# Design review: a minibinder against a DUF2288 domain-containing protein

The target was a DUF2288 domain-containing protein from Betaproteobacteria: MTTPLELMRAKLNTETAKADWAELLPFFAKGQLILVSSQLDLVEVAAHIATNDTANVHAWMSSGQLIKLDDETAMDWEQRKPAIWTVVVAPWILVQERGH

The starting design was a minibinder of 81 residues: MGRIIRLMFRRMAEQLRAALEEAGSYRGLSAEEIFAFLDEVDEEFSDEDLAEFFETVDFDGGPYSFLDALMRYAAEWRARA

In silico complex, binder last:
């Protein structure tokens, strides 16, 4: 039996995309970008947020593995223009730089 | 280059549709009227228009705050036509 979490993970996996910083900038300005630790699976985290797993989300935020994107990282990404992996879980956009 | 912006719009619209399926109406507009409005925005607004909306309009991330903001923006957008 496929759980709601498994269904959401599968959906979000198909919606994962590379984005350029220019497209993300409006959402950074509004405080809607969440930086995901390189140690976490981006799609897995997104699925837990989308299914309202507040305990896991709170734990990740408390440990600093999910943080609101900081100015220093934003400036770094603007200059380096890396590929940024994204998953939209409205109103949030989860972002992660892989291989860095 | 507009994929994330359009996807964010569509996901917020999905949350609003789900809320209205339960509520039936909001501020004198029926769910059906609001759904038609959302379809019209998705069809008529360019990715640049949606980017401007997200850049310039503030809302708290809730579905009704999103709707209020979108209606104000759309009124101004139509006035510019």
């Amino acid at each position: 039996m496929t759980t709601p979490l498994e269904l959401m993970r599968a959906k979000l996996n198909t919606e994962t995309a590379k984005a350029d910083w220019a497209e993300l900038l409006p959402f950074f300005a509004k405080g809607q970008l969440i930086l995901v630790s390189s140690q976490l699976d981006l799609v897995e985290v997104a699925a837990h947020i989308a299914t309202n797993d507040t305990a896991n989300v709170h734990a990740w935020m408390s440990s600093g593995q999910l943080i609101k994107l900081d100015d220093e990282t934003a400036m770094d990404w603007e200059q380096r223009k890396p590929a940024i992996w994204t998953v939209v879980v409205a109103p949030w956009i989860l972002v992660q730089e892989r291989g860095h | 280059m507009g994929r994330i912006i359009r996807l964010m719009f569509r996901r917020m619209a999905e949350q609003l549709r789900a809320a209205l399926e339960e509520a039936g109406s909001y501020r004198g507009l029926s769910a059906e009227e609001i759904f038609a409005f959302l379809d019209e925005v998705d069809e008529e607004f360019s990715d640049e228009d949606l980017a401007e909306f997200f850049e310039t309009v503030d809302f708290d991330g809730g579905p009704y705050s999103f709707l209020d903001a979108l209606m104000r923006y759309a009124a101004e957008w139509r006035a510019r036509a």

The binder sat with its first helix against the target. At the start of that helix, the backbone of R3, I4 and I5 hydrogen-bonded to target E23. Binder M8 lay in a hydrophobic patch formed by target F27, V88, A90, P91 and I93, with binder L7 alongside on V88. Further along, binder R11 and E14 formed salt bridges with target E15 and K11, respectively, and binder Q15 hydrogen-bonded to the backbone of target A90. From the third helix and the following loop, binder F54, E55 and V57 met target P26, F27 and K30.

All structures and changes in binding described here came from computation, not experiment.

## The first helix and the hydrophobic patch

The first design changed I to M at position 4 and was predicted to be tolerated, with no clear gain. Binder I4 had rested against target E23, and the longer methionine also reached F27 and I93. Binder R3 gained a hydrogen bond to the backbone of target K18, but binder I5 lost its contacts with E23. These changes may have cancelled out, and the starting design remained the running best.

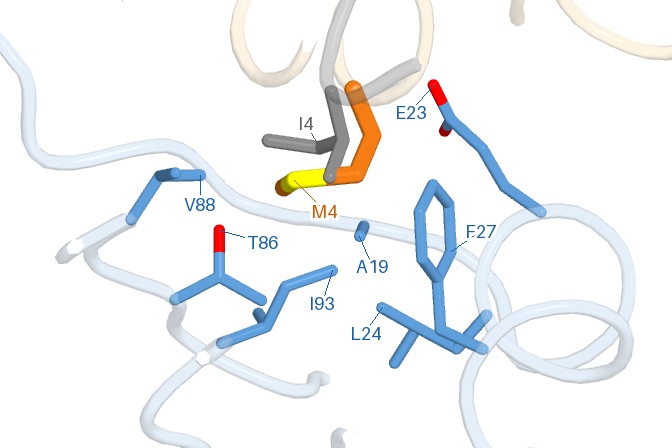
I to M at position 4 is shown near target E23, F27 and I93, with the old side chain in gray, the new one in orange and target residues in blue. Only one of the repeated predictions is pictured each time, with dashes for its possible hydrogen bonds; the description keeps to bonds found in a majority of the models.

Changing M to L at position 8 was expected to reduce affinity. Methionine had spanned the patch from target F27 to P91, whereas the mutant could not be placed reliably on the target. Leucine is also hydrophobic, but it is shorter and branched, so it may have fitted this surface poorly.

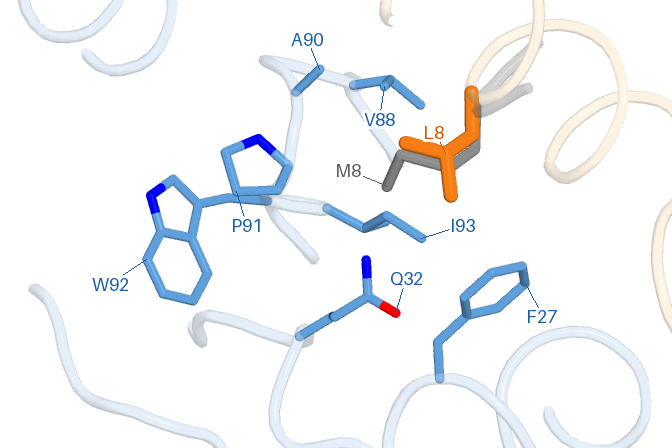
M to L at position 8 is shown among target F27, V88, A90, P91 and I93.

With M to F at position 12, the design was predicted to bind worse. Binder M12, a helical turn beyond M8, had only grazed target A90 and P91. The mutant's binding geometry was uncertain, leaving no contacts to explain the loss.

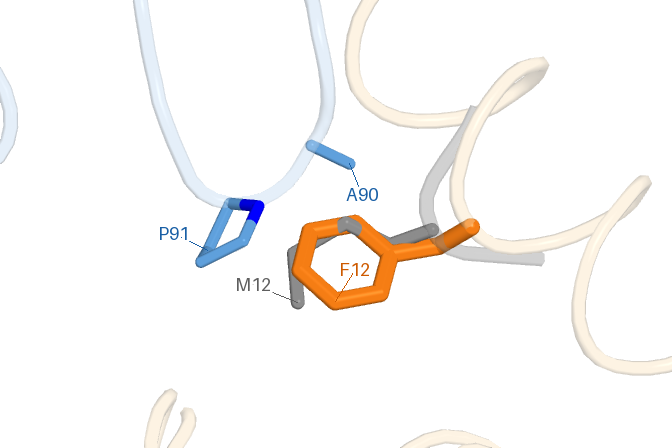
M to F at position 12 is shown beside target A90 and P91.

## The N-terminal end and the loop after the third helix

Pairing M to I at position 1 with D to L at position 58 made the design less likely to bind, by the model. Both were loop residues at the rim, binder M1 brushing target E23 and binder D58 brushing target K30. Branched hydrophobic side chains may have suited those charged neighbours poorly, but no dependable complex emerged, and neither mutation was tested alone.

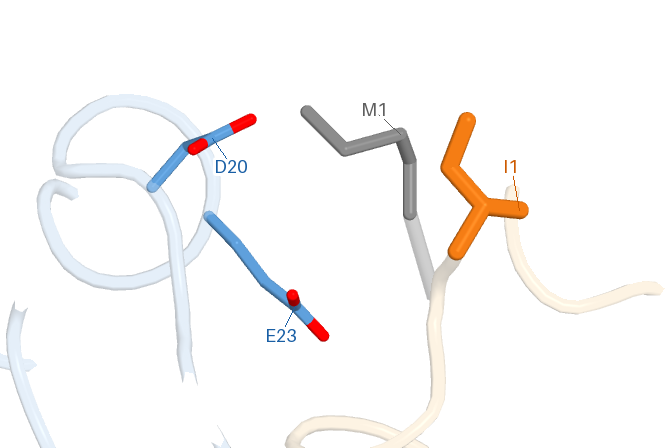
M to I at position 1 is shown near target D20 and E23.

The modelled interface deteriorated with I to H at position 4. Isoleucine had lain against target E23 while its backbone hydrogen-bonded to the same residue; the histidine design had no well-defined placement. Since methionine had been tolerated, the position probably preferred an aliphatic side chain to a polar ring.

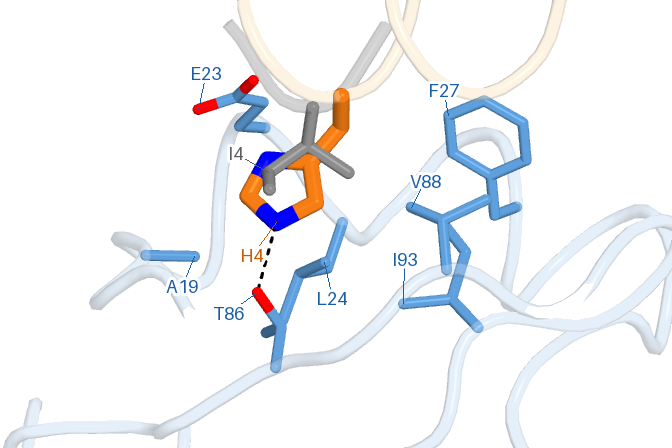
I to H at position 4 is shown with target A19, E23, F27 and I93.

The combination of I to A at position 5 and D to E at position 58 left predicted binding about the same. Alanine kept only a trace of the contact that binder I5 had made with target E23 and F27, while binder I4 gained contact with target A19. Binder E58, like the aspartate, only skimmed target K30. The bulk of I5 appeared dispensable, but the pair was not carried forward.

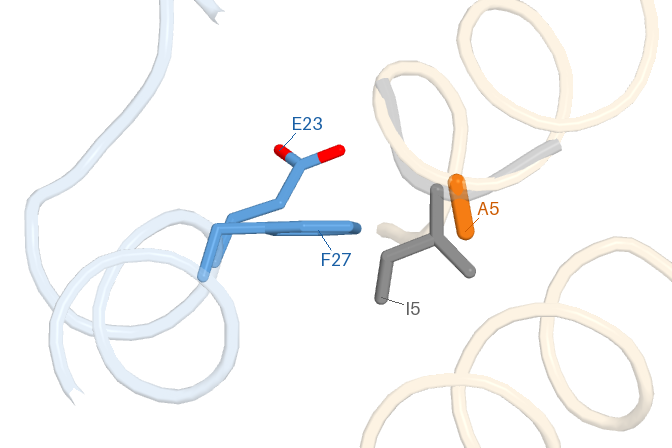
I to A at position 5 is shown next to target E23 and F27.

A design with I to H at position 5 and F to Q at position 59 was predicted to bind worse. Binder I5 had leaned on target E23 and F27, while F59, in the binder's loop, had made no consistent contact. Both mutations replaced hydrophobic side chains with polar ones, but the resulting complex was too uncertain to show which mattered.

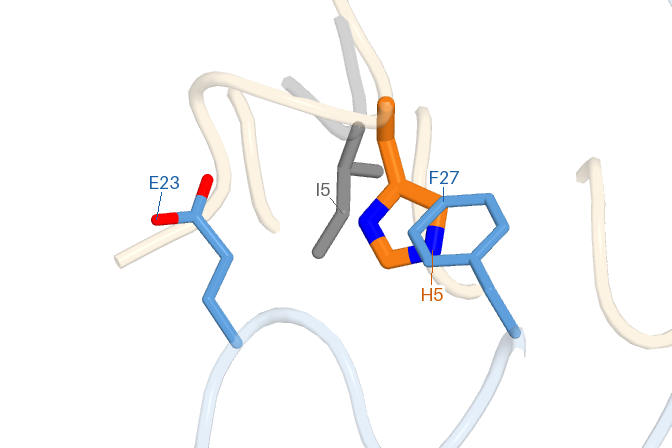
I to H at position 5 is shown next to target E23 and F27.

Together, I to R at position 5 and M to I at position 8 were predicted to be damaging. Arginine could in principle have paired with target E23, but no reliable arrangement was found. One possible cause was that β-branched isoleucine could not follow methionine's path across the hydrophobic patch.

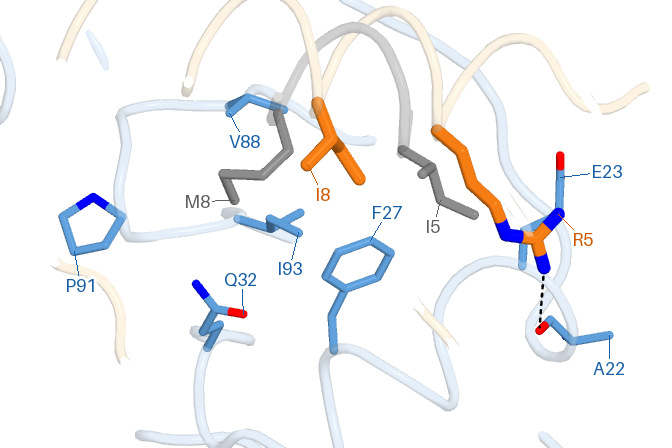
M to I at position 8 and I to R at position 5 are shown with target E23, F27, V88 and I93.

Combining R to K at position 3 with M to I at position 8 was expected to reduce affinity, and the binder's placement was again unresolved. Binder R3 had bonded to target E23 through its backbone, which lysine could also offer. Suspicion therefore fell on I8, shared with the previous design, although it was never isolated.

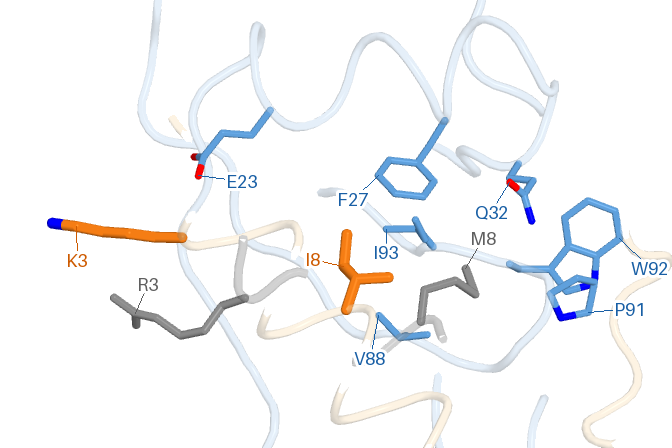
M to I at position 8 and R to K at position 3 are shown with target E23, F27, P91 and I93.

With M to S at position 1, the design was predicted to bind far better, and it replaced the start as the running best. Serine, like methionine, made only glancing contact with target E23. The differences lay elsewhere: binder I4 reached target I93, binder F59 settled against target F27, and a backbone hydrogen bond to target K30 passed from binder F54 to E55. A small polar residue ahead of the helix may have let the binder seat differently, but local contacts did not explain so large a gain.

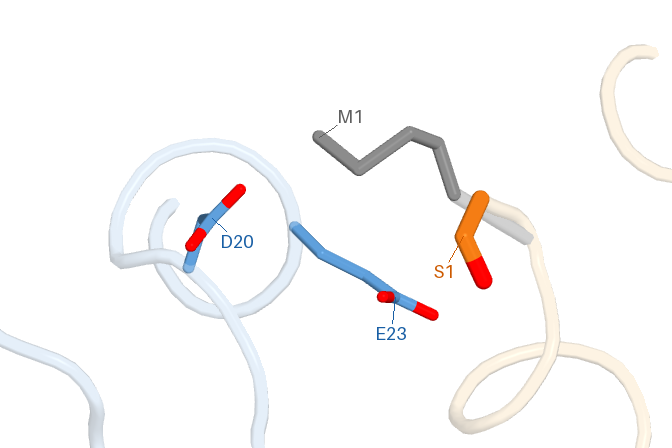
M to S at position 1 is shown near target D20 and E23.

## Along the first helix

On the S1 background, G to Y at position 2 with E to K at position 14 made the modelled interface deteriorate sharply. Tyrosine lay against target E23, which glycine had hardly reached, while binder K14 lost the faint contact that E14 had retained with target K11. Lysine may have been repelled by K11, or removing glycine may have restricted the backbone entering the helix. The two effects could not be separated.

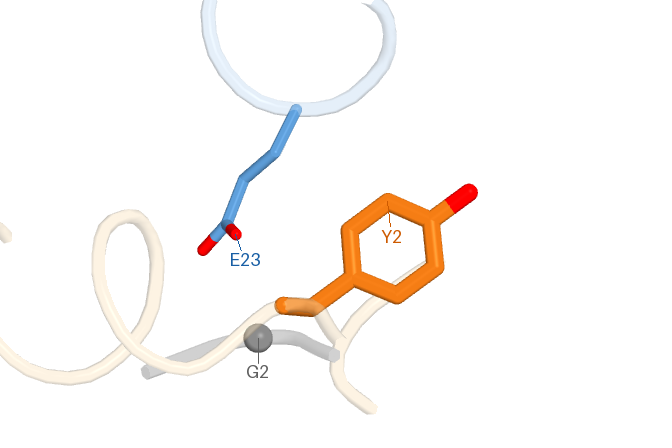
G to Y at position 2 is shown beside target E23.

The mutation M to L at position 8, now made alongside S1, was expected to reduce affinity greatly. Leucine still met target V88, A90 and P91 but no longer touched F27 or I93, supporting the inference that methionine's reach mattered. The start of the helix also rearranged: binder R3 and I4 lost their hold on target E23, while binder S1 gained contact with E23 and I4 with F27.

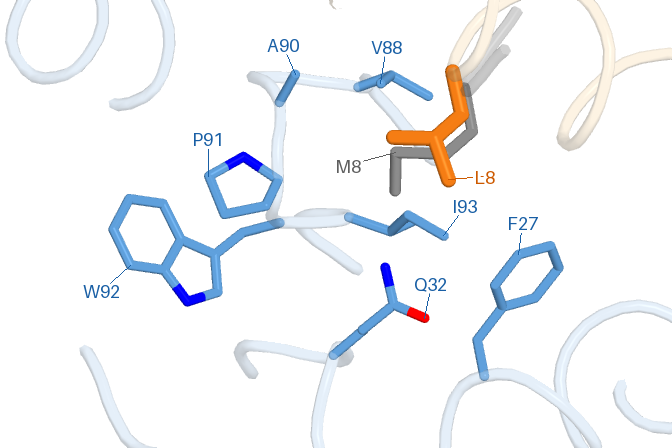
M to L at position 8 is shown with target F27, V88, A90, P91 and I93.

## The edges of the hydrophobic patch

Changing F to Y at position 59 was predicted to be damaging. In the running best, binder F59 nestled against target F27, K30, Q32 and P91. Tyrosine stayed against K30 and hydrogen-bonded to Q32, but left F27 and P91. Binder I4 and M8 also lost hydrophobic contacts, despite gains at M12, Q15 and F54. Accommodating the hydroxyl may have drawn the ring away from the nonpolar surface.

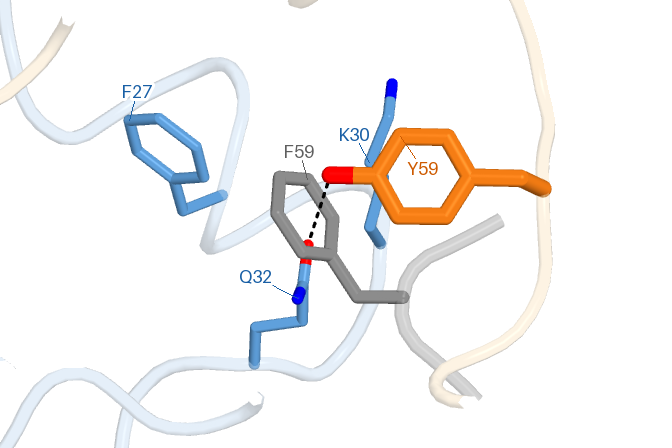
F to Y at position 59 is shown near target F27, K30 and Q32, with the old binder laid onto the new pose.

With F to N at position 59, the design was far less likely to bind, by the model. Asparagine offered a hydrogen bond to the backbone of target K30 in place of the ring's broad contact, and binder I4 lost touch with target V88. As with tyrosine, a new polar bond seemed a poor exchange for hydrophobic burial.

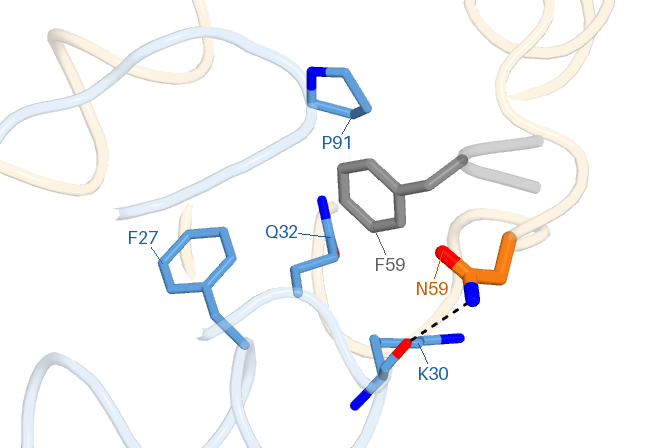
F to N at position 59 is shown among target F27, K30, Q32 and P91.

The mutation R to S at position 11 was expected to enhance affinity and joined S1 in the running best. Arginine, on the first helix, had formed a salt bridge with target E15 but sat close to the positive target K11. Serine instead tucked against target A90 and hydrogen-bonded to its backbone. Binder M12 also closed on A90, I4 on target F27 and S1 on target E23. Relief of repulsion and a closer fit probably outweighed the lost salt bridge. Binder R3 and I4 gave up their backbone bonds to E23, suggesting that these were not essential.

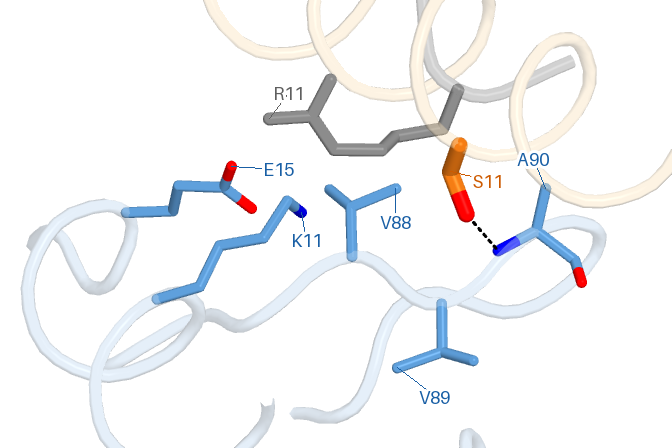
R to S at position 11 is shown with target K11, E15 and A90.

In the design carrying S1 and S11, F to I at position 59 was predicted to be tolerated, leaving the running best unchanged. Binder F59 now touched only target Q32 and P91, and isoleucine preserved the P91 contact. A nonpolar side chain without a ring appeared sufficient, at least on this background.

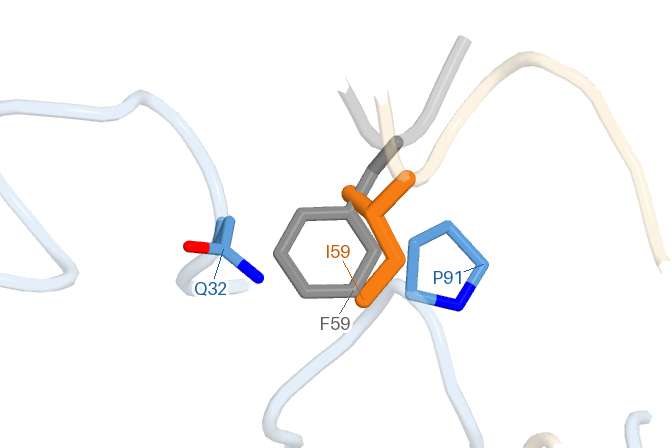
F to I at position 59 is shown beside target Q32 and P91.

With I to A at position 5 and M to Y at position 12, the modelled interface improved, and both mutations were kept. Binder Y12 covered target A90 and P91, where methionine had rested on A90 alone. Binder A5 largely withdrew from target F27, while R3 and I4 regained their backbone bonds to target E23 and I4 reached target A19. Contacts from binder S1, R3 and F59 to target E23, E15 and Q32, respectively, were lost.

Neither mutation could take sole credit. A5 had earlier been part of a neutral pair, and phenylalanine at position 12 had been predicted to harm the starting design. Any benefit from Y12 may thus have depended on its hydroxyl or on the changed surroundings, including the smaller neighbour S11.

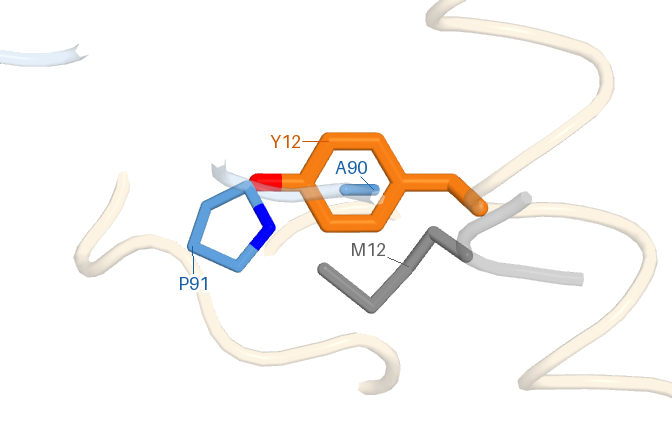
M to Y at position 12 is shown beside target A90 and P91.

## The whole interface

That design was the best overall and was predicted to bind far better than the start, with a confidently modelled interface. It carried M to S at position 1, I to A at position 5, R to S at position 11 and M to Y at position 12.

Its sequence was: SGRIARLMFRSYAEQLRAALEEAGSYRGLSAEEIFAFLDEVDEEFSDEDLAEFFETVDFDGGPYSFLDALMRYAAEWRARA

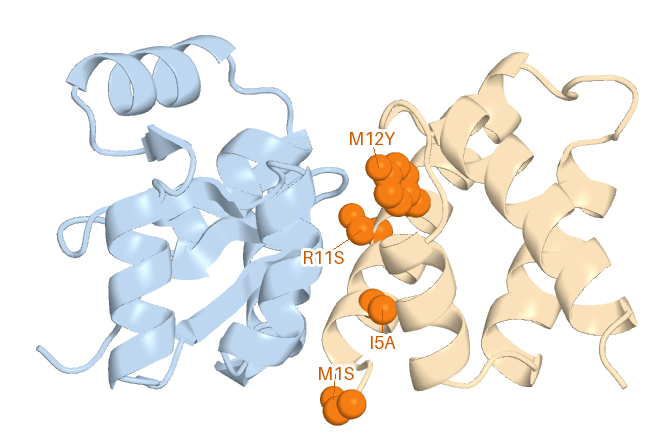
The final complex is shown with the target in pale blue, the binder in pale orange and the side chains that differ from the start as orange spheres.

The predictions favored a helix laid across the target's hydrophobic patch, with methionine at binder position 8 reaching F27, V88, A90, P91 and I93. Isoleucine or methionine suited position 4, with L7 alongside. Against the target's A90 and P91 loop, they favored a small hydrogen-bonding serine at position 11 and, together with alanine at position 5, tyrosine at position 12. Serine was strongly favored at position 1, for unclear reasons, and position 59 did best with nonpolar phenylalanine or isoleucine.

Around this core, the best model retained backbone hydrogen bonds from binder R3 and I4 to target E23 and from binder F54 and V57 to target K30. It also kept binder Q15 bonded to target A90 and binder E14 paired with target K11.

The predictions argued against branched replacements for M8, histidine at position 4, polar groups at position 59 and, on the starting background, phenylalanine at position 12. They also suggested keeping positive charge at binder position 11, and less certainly at position 14, away from target K11.